A lone arginine stood among the largely nonpolar helical residues of the binding site on the target, a tetratricopeptide repeat protein from Nonomuraea wenchangensis.

Target sequence: MRAYREALRRCPDDRAALSLLGLQLIETGRAAEAVSLLVKVAGGRSRDADLLLVLGTAQLATEPERGRRTLARFLAVAPAGHPAVPRIRDLLLHPVPRYRLNVGT

Starting minibinder sequence: NSLPFANEDYESFAERFEGTPDAEMVKEIDGLVEAAKERVEALREAGEDSDEAERELRQLEKLSIFAIAERLLERF

This is the structural model for those sequences.
Amino acid sequence: MRAYREALRRCPDDRAALSLLGLQLIETGRAAEAVSLLVKVAGGRSRDADLLLVLGTAQLATEPERGRRTLARFLAVAPAGHPAVPRIRDLLLHPVPRYRLNVGT
Amino acid sequence: NSLPFANEDYESFAERFEGTPDAEMVKEIDGLVEAAKERVEALREAGEDSDEAERELRQLEKLSIFAIAERLLERF
């Protein structure tokens, strides 16, 4: 188990721990669990750019249309020069996720 | 204000690697995050001011989040 879960037991609002745990869940094929974790804090009207980035990424793997809407919210709140902005802009300009091609068999 | 990664540094960083951070870079950043957590904990246990160390930890955590997210987003 990850140190992030311990950090969240001590401070349930630890945004870095939420983001990093969410990313680990996505990385290990558990994107639906990442959505469940993150929607509680980043759903609705969150203005935390990193949480929106991670939630949107998880949603691309589970509900791609919703993921794209979440990532549009990321672009609306991201600070100037946020390093993920160029990739997210490019991703939202292209209508088809390329994820399945990179898994590629 | 002693941020290791200004906006210009992020752009230069991405250009240097020509895209997505590799797994070795992610591991290096994870090591820096862990060291920063240990420093914060040590200062707190000693009853010393940890504010600067906590700011450094948060910046490293943001870098870790970015690096991992970039690797995952390349799949899409």

The 76-residue binder began with its third helix against the target, where binder E70 formed a salt bridge with that arginine, R87. Each step was compared with the best design so far, the template, and replacements were carried forward only where stated. All structures and binding effects came from computation, not measurement.

## Step 1: E70F and L72W

Bearing E70F and L72W, the binder was predicted to bind much less strongly. F70 traded the salt bridge for packing against target P83, A84 and R87. W72 kept target I26 and reached T57, but left L23 and E27. Either the lost charge pair or the added bulk could have been responsible.

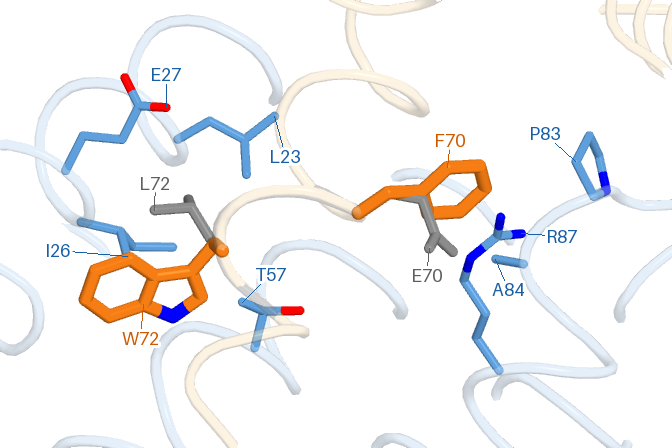
Binder L72W and E70F near target L23, I26 and R87, with old side chains gray, new ones orange and target residues blue. Each close-up shows one of several predicted models, with close polar atoms joined by dashes; the text goes by what most predictions agree on, which may be fewer bonds.

## Step 2: E61F, L73Y and F76V

Binding was evaluated for E61F, L73Y and F76V, which severely hurt predicted binding. No reliable pose emerged. In the template, E61 had touched target A16, L73 had met T57, R87 and I88, and F76 had covered L60, A61 and Y99. Enlarging the leucine while shrinking the phenylalanine may have spoiled that nonpolar fit.

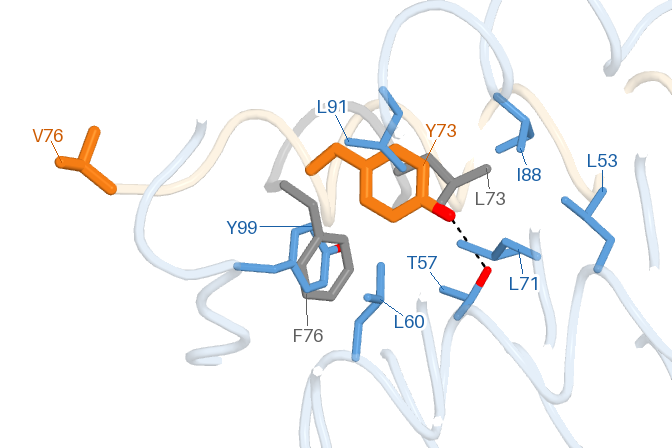
Binder L73Y and F76V near target T57, L60, I88 and Y99.

## Step 3: K62L, I65V and F66Y

K62L, I65V and F66Y presumably made the binder far inferior to the template, and its placement became uncertain. Leucine could not reproduce the salt bridge from K62 to target D50, valine shortened a side chain that had lain against S19, L20, L23 and D50, and tyrosine added a hydroxyl to the ring beside P83 and A84. Their effects could not be separated.

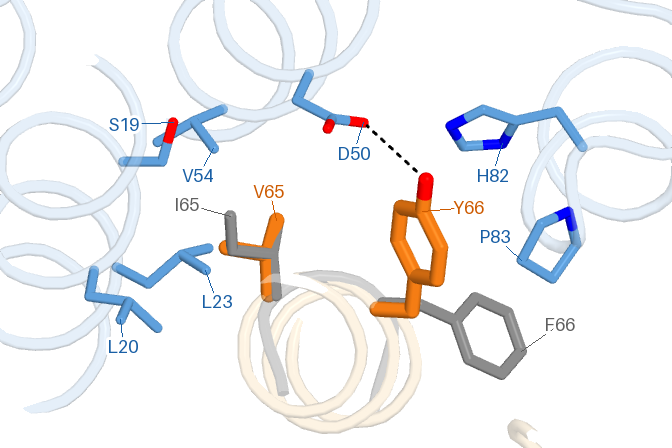
Binder I65V and F66Y near target L20, L23, D50 and P83.

## Step 4: E61A, F66H and R75K

With E61A, F66H and R75K, the binder was expected to bind far more weakly. Binder A61 and K75 only grazed their former partners, target A16 and Y99. H66 hydrogen-bonded to target D50 and H82 but lost A84, so the new polar contacts apparently did not offset the thinner packing.

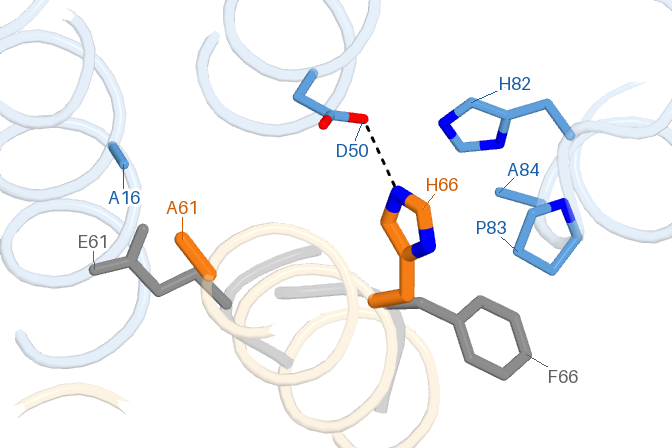
Binder F66H and E61A near target A16, D50, H82 and P83.

## Step 5: G31A and E70L

The pair G31A and E70L hurt computed binding. Position 31, in the second helix, made no lasting target contact either way. L70 lay against target A84 and R87 without the salt bridge, and binder L73 lost R87. Nonpolar packing may have been an inadequate exchange in this setting, although G31A could also have contributed.

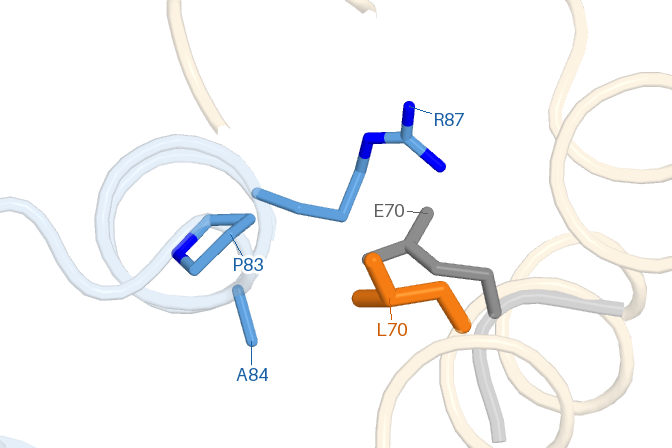
Binder E70L near target P83, A84 and R87.

## Step 6: N7I, A69L and L72V

N7I, A69L and L72V left the binder far inferior to the template in predicted binding. Loop residue I7 stayed clear of the target. L69 added target L23 to its L53 contact, whereas the shorter V72 lost L23. Binder I65 and L73 also lost target D50 and T57, respectively, suggesting that a larger residue at 69 unsettled its neighbors.

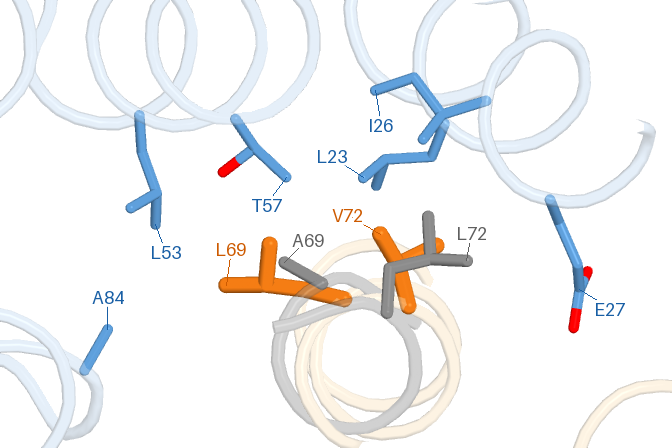
Binder L72V and A69L near target L23, I26, E27 and L53.

## Step 7: E70S and L72M

Bearing E70S and L72M, the binder was modelled as binding much less strongly. M72 preserved the leucine's contacts and added target T57, but S70 no longer engaged the target. Leaving position 70 with neither a salt bridge nor packing was a plausible cost, though the flexible methionine may have shared the blame.

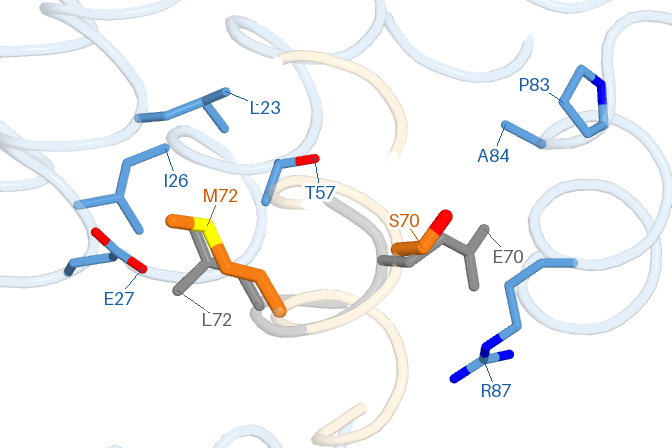
Binder L72M and E70S near target L23, I26, T57 and R87.

## Step 8: K62R and A69Q

Evaluation of K62R and A69Q showed a drop in predicted binding. R62 kept its charge but lost the salt bridge to target D50. Q69 gained target L23 and a hydrogen bond to T57, yet binder I65 and L73 lost the same partners as with A69L, again suggesting crowding.

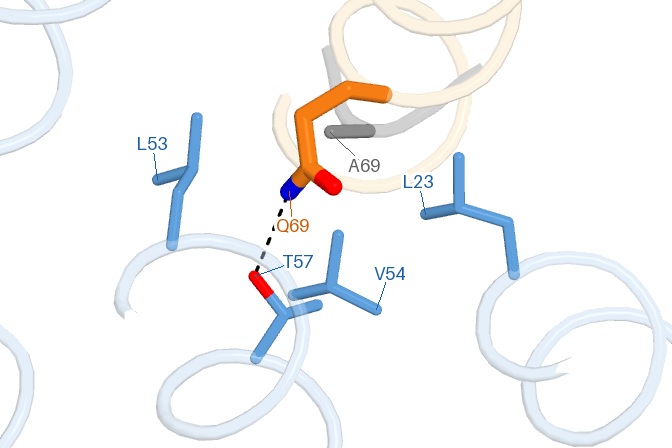
Binder A69Q near target L23, L53 and T57.

## Step 9: E8I, V40Y and E61K

E8I, V40Y and E61K presumably made the binder much poorer than the template. Positions 8 and 40 had made no persistent target contact, and K61 reversed the charge beside target A16. Without a dependable pose, the contacts offered no explanation.

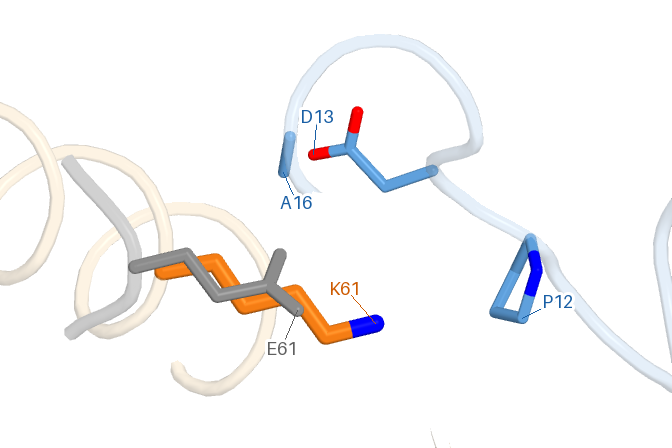
Binder E61K near target P12, D13 and A16.

## Step 10: S64D, A69V and E70D

Carrying S64D, A69V and E70D, the binder was predicted to bind far less strongly. It could not be placed with confidence. Possible causes included a new charge near target L20, a branched side chain against L53, and a shorter acid reaching for R87. All three new residues also tend to form helices poorly.

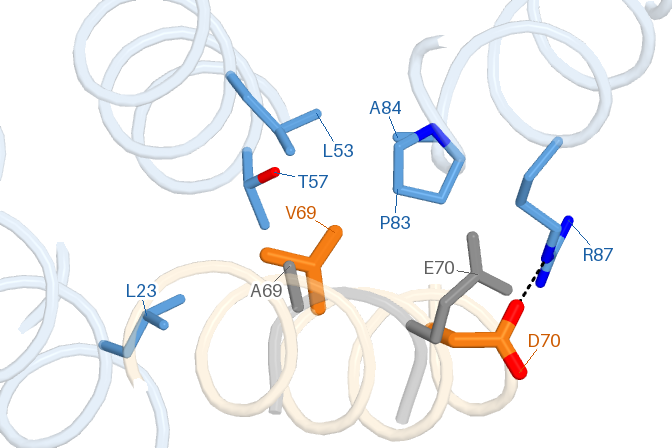
Binder A69V and E70D near target L53, A84 and R87.

## Step 11: N7V and F76W

N7V and F76W neither helped nor hurt computed binding appreciably. V7 made no lasting contact. The terminal W76 exchanged target L60, A61 and Y99 for I26 and a backbone hydrogen bond with R100, apparently an even trade. The template was retained.

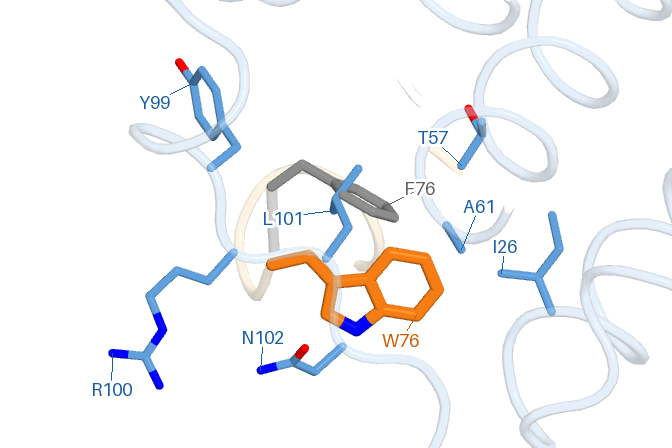
Binder F76W near target I26, A61, Y99 and R100.

## Step 12: D30L and E61L

For predicted binding, D30L and E61L made the binder far superior to the template. D30 had not engaged the target, but L30 packed from the second helix against target L20 and Q24. L61 kept the contact with target A16, and binder D22, A23 and V26 gained E27. Replacing two acids with leucines probably suited this nonpolar surface, although neither replacement was tested alone. This design became the template.

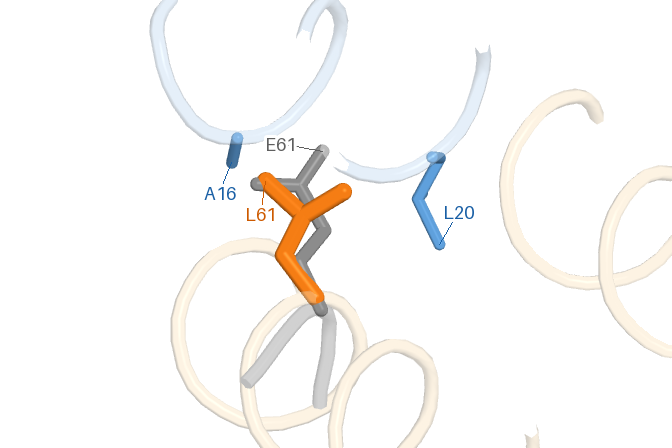
Binder E61L near target A16 and L20.

## Step 13: E11D, S64A and F66W

Bearing E11D, S64A and F66W, the binder was expected to bind much less strongly. D11 lost a marginal contact with target P83, A64 loosened from L20, and W66 simply retained P83 and A84. The pose shifted, and the loss of the recently gained contacts with target E27 may have contributed.

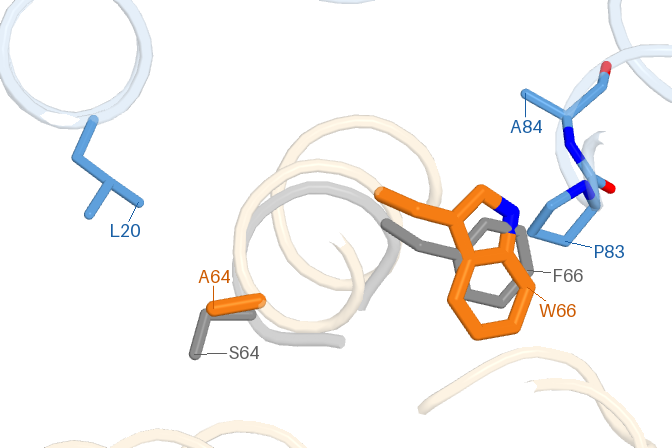
Binder F66W and S64A near target L20, P83 and A84.

## Step 14: K37Y, A69L and R75Y

Binding was evaluated for K37Y, A69L and R75Y, which sharply hurt it in the prediction. Y37, in the second helix, gained target Y4, A7 and A17, and L69 spread onto L23 and T57, while Y75 lost its faint contacts. The binder moved, giving up contacts with target P83 and E27. The new packing seemed to have come at the expense of the existing fit.

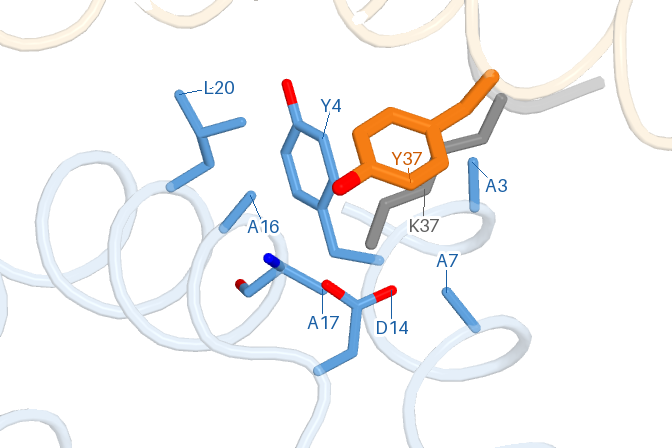
Binder K37Y near target Y4, A7 and A17, with the old binder laid onto the new pose.

## Step 15: L57Y and E70L

L57Y and E70L presumably left the binder on par with the template. Binder position 57 stayed off the target. L70 exchanged the salt bridge for packing on target P83, A84 and R87, while binder L3 and F66 reached H82. The charge pair thus appeared dispensable here, but the template was kept.

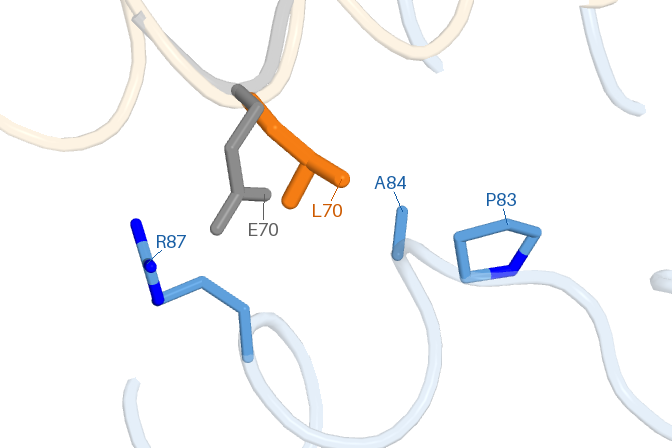
Binder E70L near target P83, A84 and R87.

## Step 16: L57Y, F66W and E70L

With L57Y, F66W and E70L, the binder was predicted to bind more strongly. Y57 remained out of contact, and L70 covered target P83 and A84. W66 left A84, kept P83, and both packed against and hydrogen-bonded to D50 and H82. The pose shifted, bringing binder Y10 and F13 onto target L20.

Only F66W distinguished this design from step 15, which tied the gain to tryptophan in this background. Its large ring and polar NH probably suited the mixed surface, though step 13 had shown that this depended on the other residues. All three replacements entered the template.

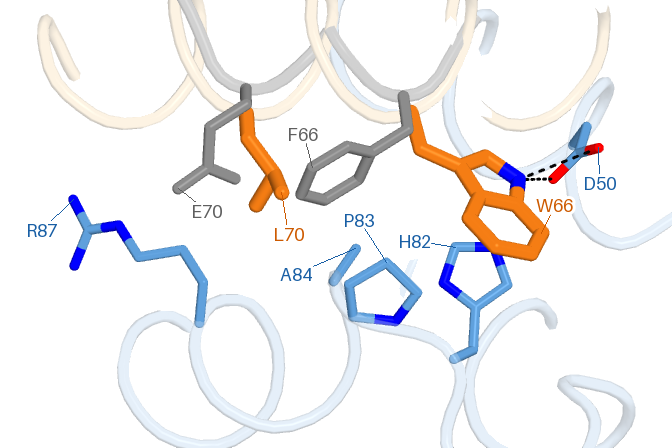
Binder F66W and E70L near target D50, H82, P83 and A84.

## Step 17: K62R and L73A

The pair K62R and L73A greatly hurt modelled binding. R62 preserved the salt bridge to target D50. L73 had packed against target T57 and I88, with a backbone hydrogen bond to R87, whereas A73 only brushed T57, L60 and L91. Lost nonpolar packing was the likelier cause.

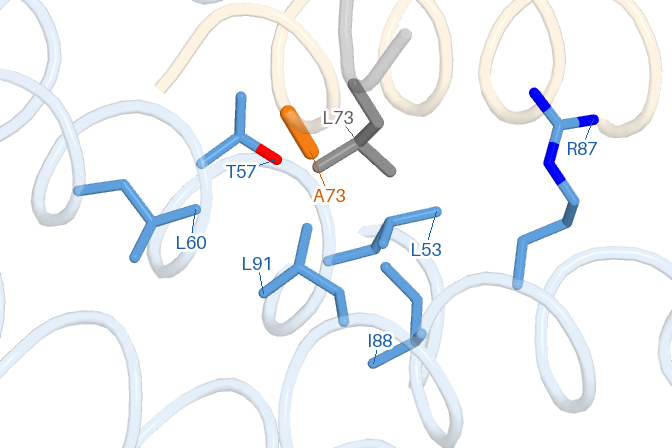
Binder L73A near target T57, L60, I88 and L91.

## The final design and the target's preferences

The design from step 16 was the best overall. It carried D30L, L57Y, E61L, F66W and E70L, had a confidently modelled interface, and was predicted to bind far better than the start.

Final binder sequence: NSLPFANEDYESFAERFEGTPDAEMVKEILGLVEAAKERVEALREAGEDSDEAEREYRQLLKLSIWAIALRLLERF

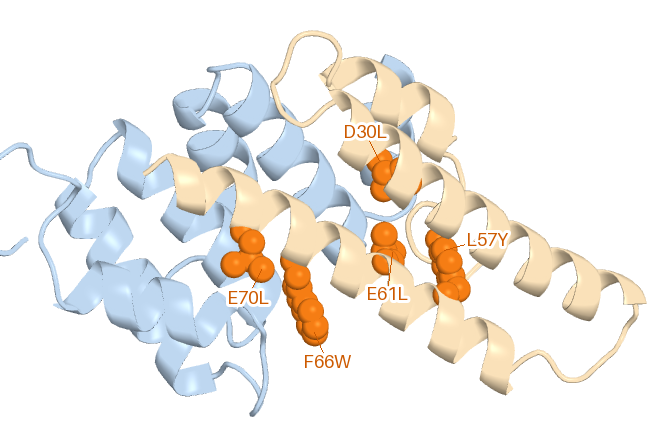
The final complex, with the target pale blue, the binder pale orange and side chains differing from the start as orange spheres.

The predictions favored broad nonpolar coverage of target A16, L20 and L23, supplied by binder L30, L61, I65 and I68 and extended by aromatic residues of the first helix. Along the third helix they favored a small A69 against target L53, L72 against I26, and L73 against T57 and I88, followed by an aromatic residue at 76. Binder K62 paired with target D50, and tryptophan at 66, accompanied by Y57 and L70, bridged D50, H82 and P83. Position 70 could do without its salt bridge to target R87 when leucine packed there in a suitable background.

The changes to avoid, all inferred from combined replacements, were enlarging binder A69, replacing L72 or L73, and placing a short polar residue at 70. Added contacts were often not favored when established ones were lost.